A tryptophan between two cysteines is the most distinctive residue of this site on NrdH-redoxin, a small bacterial redox protein. The binder is an antibody Fv with a heavy chain (HC) and a light chain (LC). All structures and effects on binding here are computed, not measured.

Target: MTDKVVVYTSPSCSWCRKLKSYLKAANVSFKEVDVSKDPSKAEELYRKSGQMGVPVTLVGSNVIVGFDKQKIDSLLGIH

Starting design: VH: EVQLVESGGGLVQPGGSLRLSCAASGLTFSSYFMRWVRQAPGKGLEWVSLIRPSGKTHYADSVKGRFIISRHNSKNILYLQMNSLRAEDTAVYFCARVPFSNPGDVWGQGTAVTVSA VL: DIQLTQSPSFLSASVGDRVTITCRASQGIDNSLAWYQQKPGRAPKLLIYAANMPISGVPSRFSGSGSGTVFTLTISSLQPEDFATYYCQQYKRLPFTFGQGTKLEIK

Predicted complex (target, then binder):
Amino acid sequence: MTDKVVVYTSPSCSWCRKLKSYLKAANVSFKEVDVSKDPSKAEELYRKSGQMGVPVTLVGSNVIVGFDKQKIDSLLGIH
Amino acid sequence: EVQLVESGGGLVQPGGSLRLSCAASGLTFSSYFMRWVRQAPGKGLEWVSLIRPSGKTHYADSVKGRFIISRHNSKNILYLQMNSLRAEDTAVYFCARVPFSNPGDVWGQGTAVTVSA
Amino acid sequence: DIQLTQSPSFLSASVGDRVTITCRASQGIDNSLAWYQQKPGRAPKLLIYAANMPISGVPSRFSGSGSGTVFTLTISSLQPEDFATYYCQQYKRLPFTFGQGTKLEIK
């Protein structure tokens, strides 16, 4: 696994909490970007993903919108 | 609970001005793309204006130069200053928080603007 | 600007029917496409984002598909409460235009 995993989140996002818990249980390292901390992070999310909302997971050039378990498992080799 | 409430609509003569307000509870604006969308009687939805988290603003060509979107982050109020109003601006105006994602958009109930002599 | 054309503009169907609404974009928009439901006198309600991702609480009979320039919204088994006007919206490029709408009447 050579690609960096980045997860865009916010504190009010229940699906973000579920996603983070899932990745932690699967021993997946990831960088968390909290889009609520400053406007530049929300702009970064849109620039990199085409999405204005969270959660969004970047795996290399792949963009995973929402808690899409099948896509997450496939790209990260979980199970 | 997140709620948006628009106000400031009414009847106005052509060439007049109105300022619409959109008050939020249960959220802050600074991290969100916020927008105004209008709907003329019996017609479809029309995007009007957007303010980005950076503060950069965008407008539909039909309102550019006449309408000004702004926000007061500490008060959680979004504004739409509408100047040089015309009959074709007659519509219900909705404010909305964007994200296009879970847990979904938040929309206000709309405020009606009628531009008539 | 990116124009979105919905077809059909008007649709009449019976409870239990499978209904498909198409949205065509004048330029490629990847998956930056949302579907809304609007009932008379109400604000629009987001159903689908990123072309095929349902919002939490949206009934499973609603699904979206497509990418690039052609997108569909499908209601697999139409219910009486689905009587509404449906709009697509693109958010790839400003201005974030809407389709003209599809009014769904239930017989």

Numbering is sequential along each chain, without an antibody scheme. Binder residues carry HC or LC, and unprefixed residues belong to the target. Each step changes the incumbent, the best design so far, and is compared with it.

## Step 1: Three aromatic rings

Q: HC F33 packs against target Y46 and M52, LC Y91 hydrogen-bonds to Y46 and Q51, and LC F96 rests on M52. What follows from HC F33D with LC Y91R/F96M?

A: Predicted affinity is far lower, and no reliable pose emerges. Putting charges against a largely nonpolar patch is a likely cause, though no single change can be blamed.

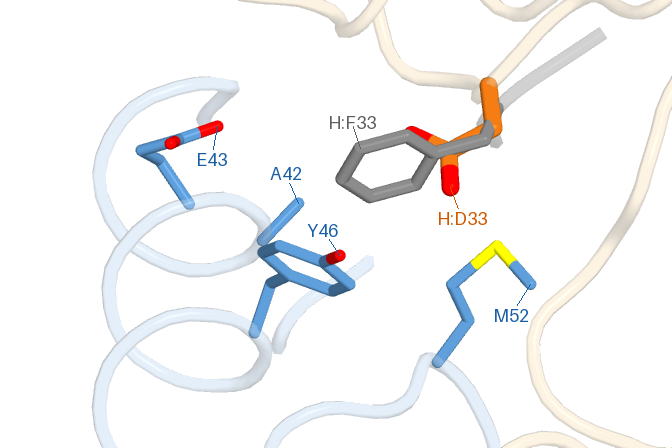
HC F33D, with the old side chain gray, the new one orange, and target A42, E43, Y46 and M52 blue. Only one of the repeated predictions is pictured each time, with dashes for its possible hydrogen bonds; some don't hold up in repeat predictions, and the text doesn't count them.

## Step 2: Moving charges

Q: HC R52 forms a salt bridge with E43, HC F100 lies against M52, and HC N102 grazes W15 and V54. How does HC R52E/F100N/N102R fare?

A: It has much lower predicted affinity and cannot be placed with confidence. Repulsion from E43 and lost nonpolar packing may both contribute.

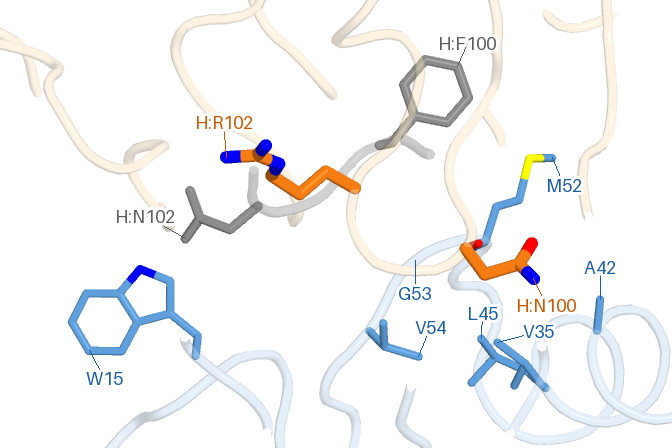
HC F100N/N102R laid onto the earlier pose, near target W15, M52 and V54.

## Step 3: Arginine to glycine

Q: What happens when HC R52G alone removes the side chain that pairs with E43?

A: Predicted affinity is about the same, so the starting design stays. Glycine hardly reaches E43 and LC Y91 loses its hydrogen bonds, but new contacts may compensate: HC L50 with M52, HC S101 with V54, and HC N102 with S14.

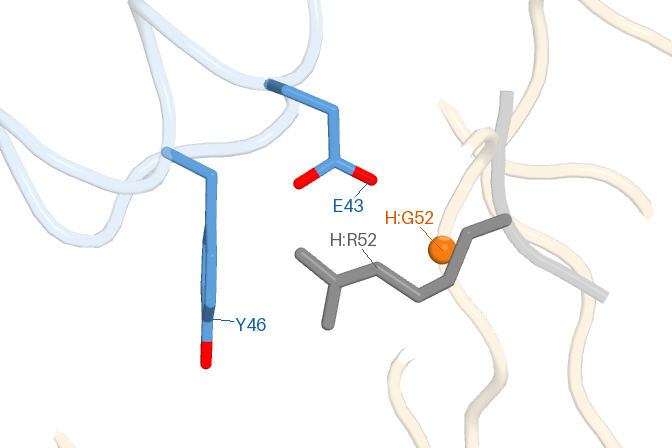
HC R52G beside target E43 and Y46.

## Step 4: Two serines and a proline

Q: HC S30 brushes P39, HC S101 brushes G53 and V54, and HC P103 has no lasting contact. What does HC S30F/S101D/P103N do?

A: Predicted affinity is higher, and this becomes the incumbent. HC D101 hydrogen-bonds to S10 and packs against C13, HC N103 bonds to the S12 backbone, and HC F30 finds no steady partner. HC N102 also gains a bond to S14, and LC N31 to the V65 backbone, while HC F100 leaves M52 and LC Y91 loses its hydrogen bonds. A polar match between CDR-H3 and the target's serine-rich loop probably outweighs those losses, but the credit belongs to the set.

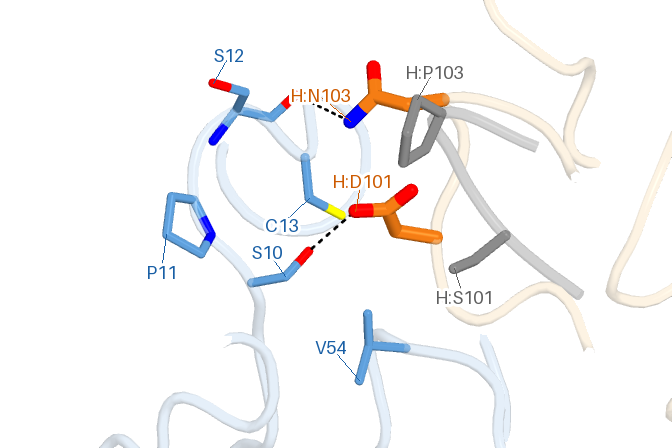
HC S101D/P103N near target S10, S12 and C13, with the old binder laid onto the new pose.

## Step 5: Exchanging polarity

Q: HC N102 now hydrogen-bonds to the side chain and backbone of S14 and leans on W15, while LC A50 skims G66. What of HC N102L with LC A50S?

A: The pair gives lower predicted affinity. HC L102 holds no steady contact, and LC S50 only grazes V65. Leucine's side chain cannot hydrogen-bond to S14, which is the likeliest cost.

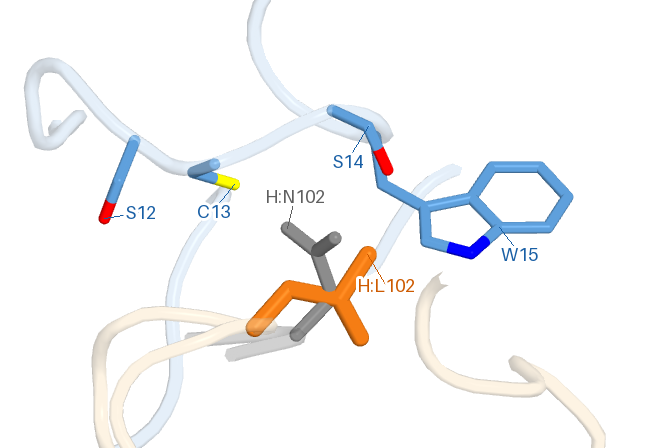
HC N102L beside target S14 and W15.

## Step 6: An acid in CDR-H1

Q: HC Y32 hydrogen-bonds to the S36 backbone. How does HC Y32D compare?

A: Predicted affinity hardly moves, and the change is not kept. The aspartate loses contact with the target, suggesting that this bond contributes little.

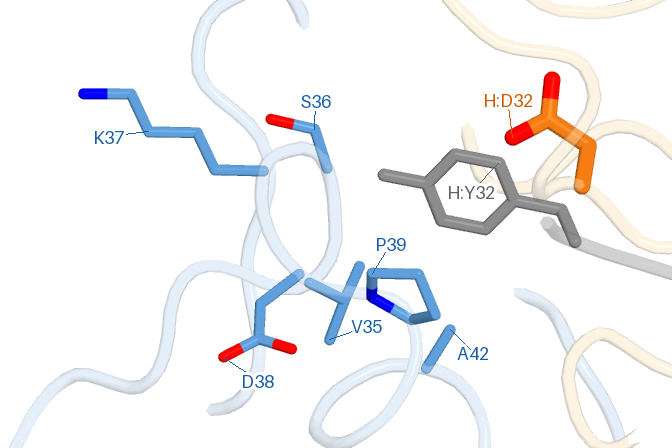
HC Y32D near target S36 and P39.

## Step 7: Rearranging rings

Q: HC Y32 bonds to S36. HC F100 touches S10 and shares a backbone hydrogen bond with V54, and LC M53 lies against W15, P55, G66 and F67. What comes of HC Y32K/F100Y with LC M53F?

A: Predicted affinity is lower. Both HC positions keep their bonds and HC Y100 adds packing on S36, but LC F53 misses P55. A rigid ring may fit there less well than flexible methionine, though the contacts do not settle the cause.

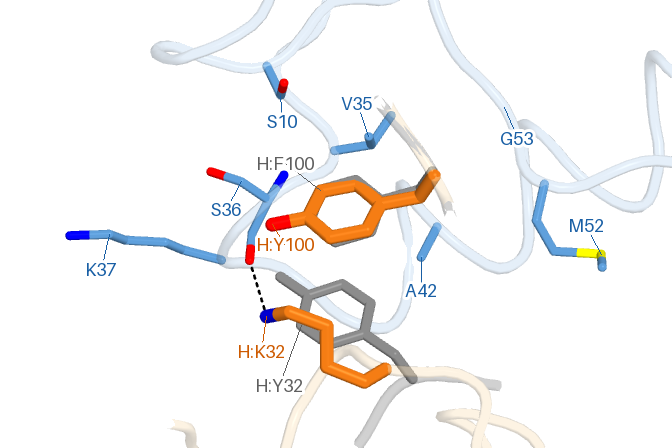
HC Y32K/F100Y near target S10, V35 and S36.

## Step 8: Lysine to leucine

Q: LC K92 only skims G50. Does LC K92L make a difference?

A: Predicted affinity is essentially unchanged, and the incumbent stays. Leucine merely brushes S49 and G50, probably burying too little surface to matter.

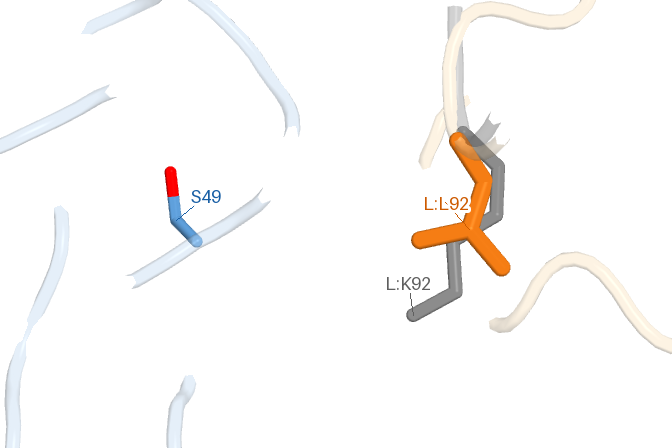
LC K92L beside target S49.

## Step 9: Flexible side chains

Q: HC S31 grazes P39, HC P99 grazes M52 and G53, and HC F100 meets S10 and V54. Where does HC S31M/P99R/F100Q land?

A: It is roughly level in predicted affinity and is not kept. HC M31 packs against S36 and P39, HC R99 makes only glancing contacts, and HC Q100 meets V35. The backbone bond to V54 survives, presumably because it needs no particular side chain.

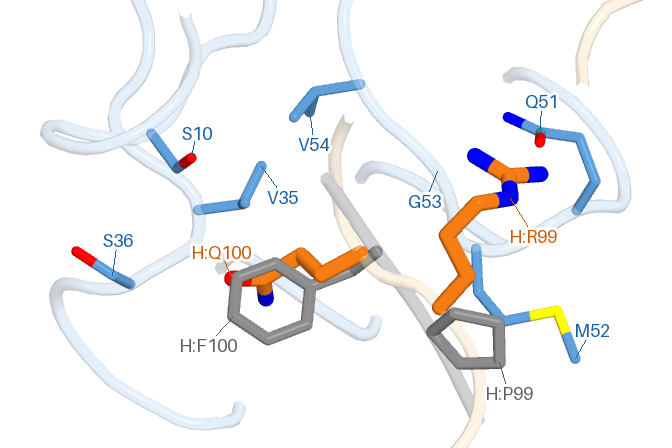
HC P99R/F100Q near target V35, M52 and V54.

## Step 10: Shifting net charge

Q: HC R52 pairs with E43 and rests on Y46, while HC N102 engages S14 and W15. What does HC R52T/N102D bring?

A: There is little change in predicted affinity, so the incumbent remains. HC T52 hydrogen-bonds to E43, and HC D102 keeps the asparagine's contacts while adding packing on S14. Each seems an adequate polar substitute.

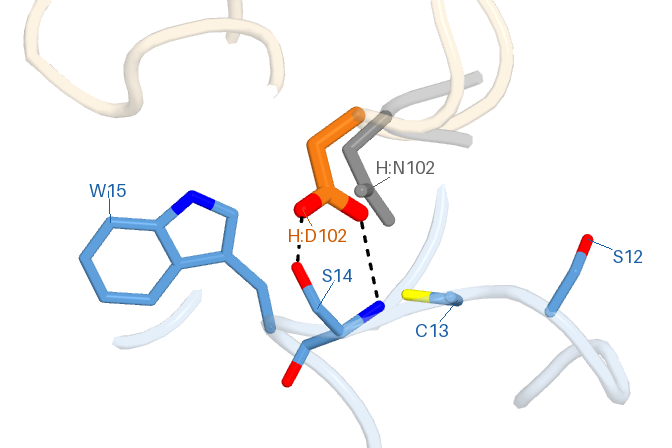
HC N102D beside target C13, S14 and W15.

## Step 11: Side-chain lengths

Q: HC F33 covers A42, Y46 and M52, HC R52 meets E43 and Y46, and HC D101 engages S10 and C13. How does HC F33L/R52S/D101E compare?

A: Predicted affinity comes out lower. HC L33 loses A42, HC S52 hydrogen-bonds to E43, and HC E101 bonds to S10 and S12 but leaves C13. LC F96 also slips off M52. Looser packing may be responsible, though the changes cannot be separated.

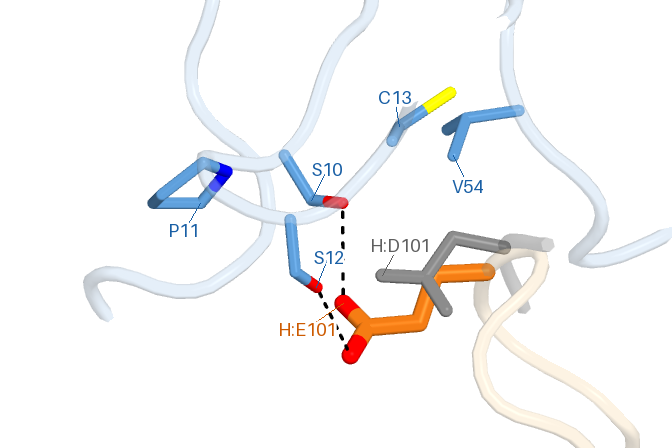
HC D101E near target S10, S12 and C13.

## Step 12: One larger, one smaller

Q: LC M53 spans W15, P55, G66 and F67, and LC F96 touches M52. What results from LC M53W/F96G?

A: Lower predicted affinity results. Tryptophan keeps methionine's partners, but glycine loses M52. The hydrogen bonds from LC N31 to V65 and from LC P54 to W15 also disappear. Either the added bulk or the new gap could have shifted the light chain.

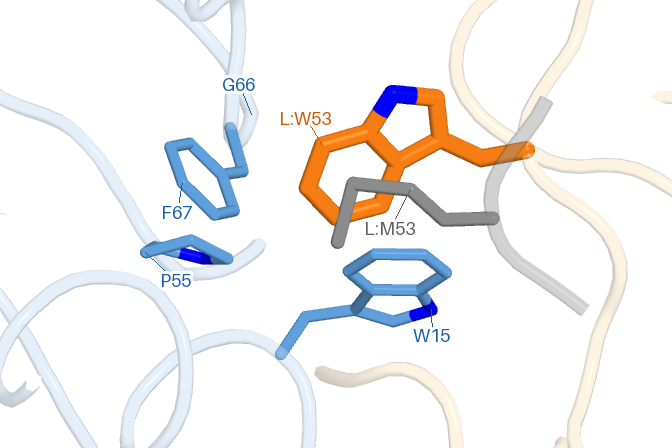
LC M53W against target W15, P55, G66 and F67.

## Step 13: Trimming both chains

Q: HC R52 contacts E43 and Y46, LC Y91 lies on Q51, and LC F96 on M52. What happens with HC R52S and LC Y91T/F96I?

A: Predicted affinity holds about steady, and nothing is carried forward. HC S52 bonds to E43, LC T91 grazes G50 and Q51, and LC I96 has no stable contact. Both rings appear replaceable here, which points toward the other two changes as the cause in step 11.

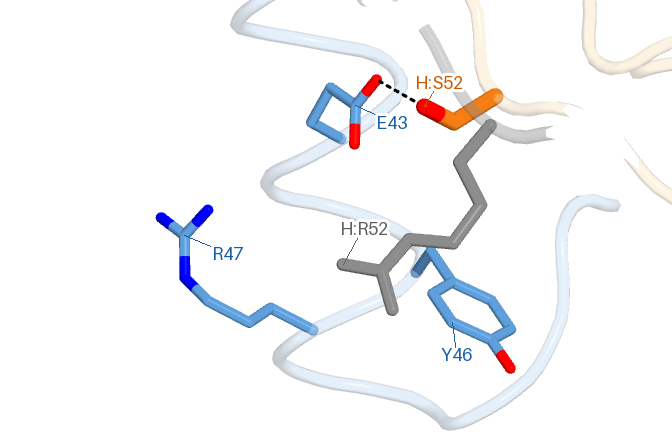
HC R52S near target E43, Y46 and R47.

## Step 14: Arginine to tyrosine

Q: What if HC R52Y puts a ring where arginine meets E43 and Y46?

A: Predicted affinity is lower. Tyrosine packs against both but forms no salt bridge. Since glycine, serine and threonine were tolerated without that bridge, the likelier trouble is a bulky ring covering E43 without bonding to its charged group.

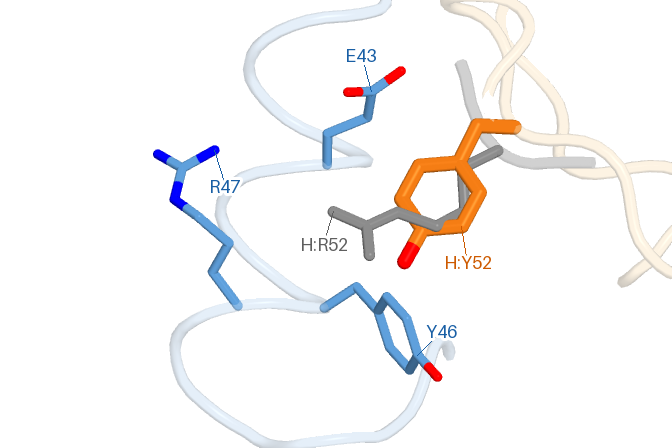
HC R52Y near target E43, Y46 and R47.

## Step 15: A pair in CDR-H3

Q: HC F100 touches S10 and bonds to the V54 backbone, while HC N102 engages S14 and W15. How does HC F100L/N102D fare?

A: With higher predicted affinity, it becomes the incumbent. HC L100 gives up S10 but keeps the backbone bond. HC D102 retains the S14 bonds and packs against C13, S14 and W15. The smaller leucine may let the loop settle more closely. HC N102D brought no net gain in step 10, so leucine or the combination may matter, but neither change is tested alone.

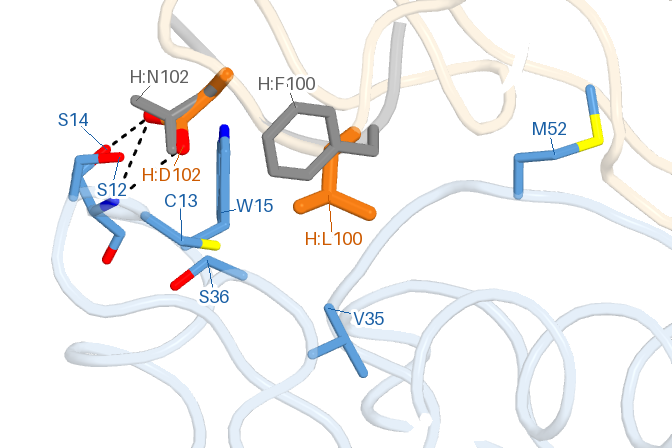
HC F100L/N102D near target C13, S14, W15 and M52.

## Step 16: An added methyl group

Q: LC S32 lightly touches Q51. What does LC S32T do?

A: Predicted affinity is higher, and the change joins the incumbent. Threonine packs against V65, while LC M53 loses P55. The extra methyl may suit that nonpolar strand residue or help shape its own loop.

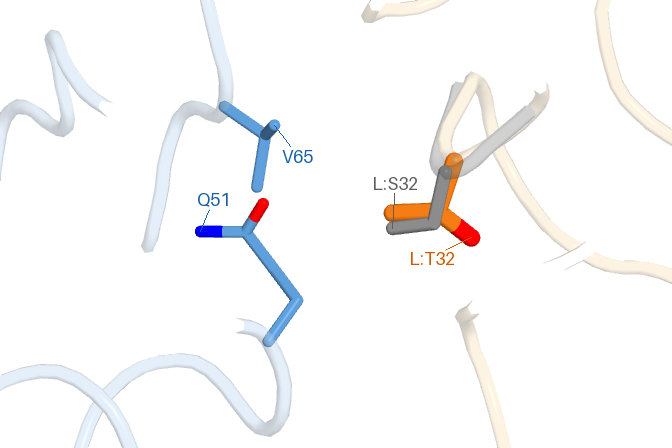
LC S32T near target Q51 and V65.

## Step 17: One ring out, one in

Q: HC Y32 now only brushes S36, and LC L94 skims Y46. What follows from HC Y32G with LC L94F?

A: Predicted affinity stays much the same, and neither is kept. HC G32 loses contact, LC F94 packs against Y46 and M52, and LC T32 leaves V65. Gains and losses may cancel.

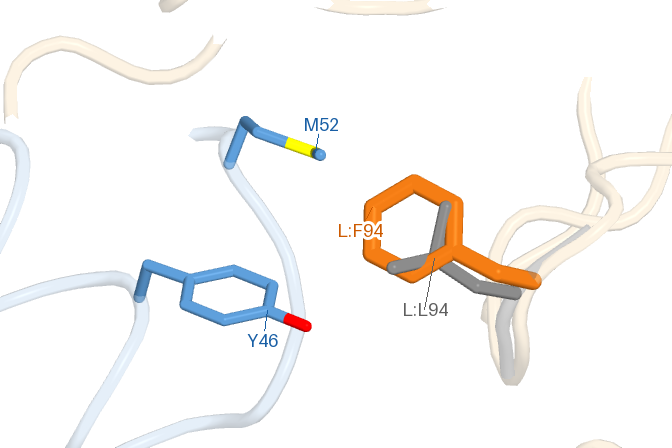
LC L94F beside target Y46 and M52.

## Step 18: Serine to arginine

Q: HC S54 rests against E43 and hydrogen-bonds to it through its own backbone. What is the effect of HC S54R?

A: No clear shift in predicted affinity appears, so the incumbent stands. Arginine repeats serine's contacts without adding a salt bridge. LC T32 again leaves V65, so that contact alone may not explain step 16.

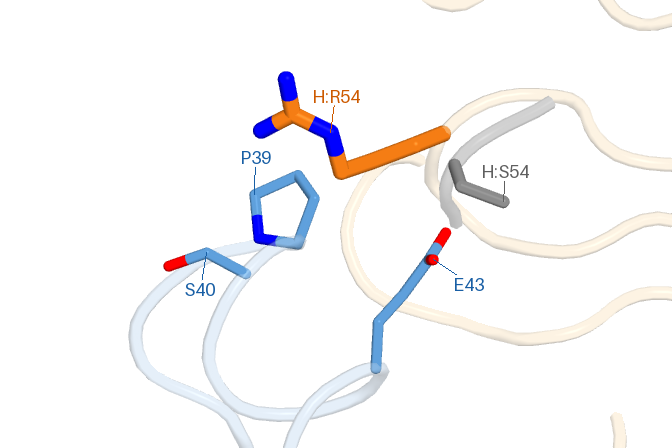
HC S54R near target P39, S40 and E43.

## What this target wants

The best design comes from step 16 and carries HC S30F/F100L/S101D/N102D/P103N with LC S32T. Its predicted affinity is far higher than the starting design's, and its interface is modelled with confidence.

Final design: VH: EVQLVESGGGLVQPGGSLRLSCAASGLTFFSYFMRWVRQAPGKGLEWVSLIRPSGKTHYADSVKGRFIISRHNSKNILYLQMNSLRAEDTAVYFCARVPLDDNGDVWGQGTAVTVSA VL: DIQLTQSPSFLSASVGDRVTITCRASQGIDNTLAWYQQKPGRAPKLLIYAANMPISGVPSRFSGSGSGTVFTLTISSLQPEDFATYYCQQYKRLPFTFGQGTKLEIK

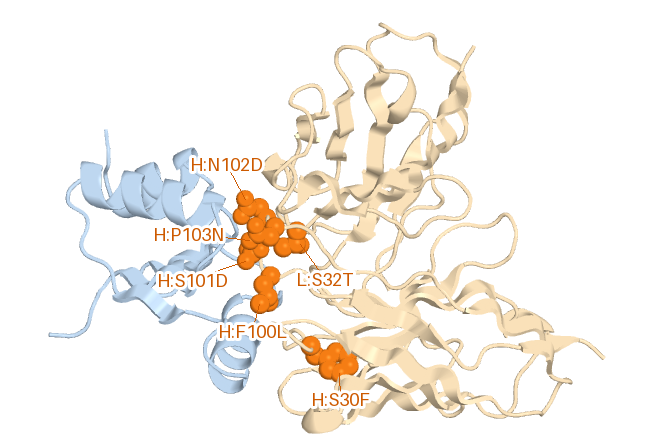
The final complex, with the target pale blue, the binder pale orange, and side chains that differ from the start as orange spheres.

The predictions favor short polar side chains along the target's serine-rich stretch: HC D101 at S10, HC N103 at S12, and HC D102 at S14. Beside them, HC L100 bonds to V54 through its backbone and, in the final model, packs against M52. These residues arrived in groups, so their individual worth is uncertain.

Elsewhere the models favor nonpolar packing, with HC F33 over A42, Y46 and M52, flexible LC M53 against W15, G66 and F67, and small LC T32 near V65. Opposite E43, HC position 52 accepts arginine or a small residue, but tyrosine lowers predicted affinity. The changes tried at HC 32, HC 54 and LC 92 offer no evident gain.

On the weaker evidence of combined changes, the predictions argue against charges in place of the rings around Y46 and M52, an acid at HC 52, a longer acid at HC 101, leucine or arginine at HC 102, and aromatic bulk at LC 53.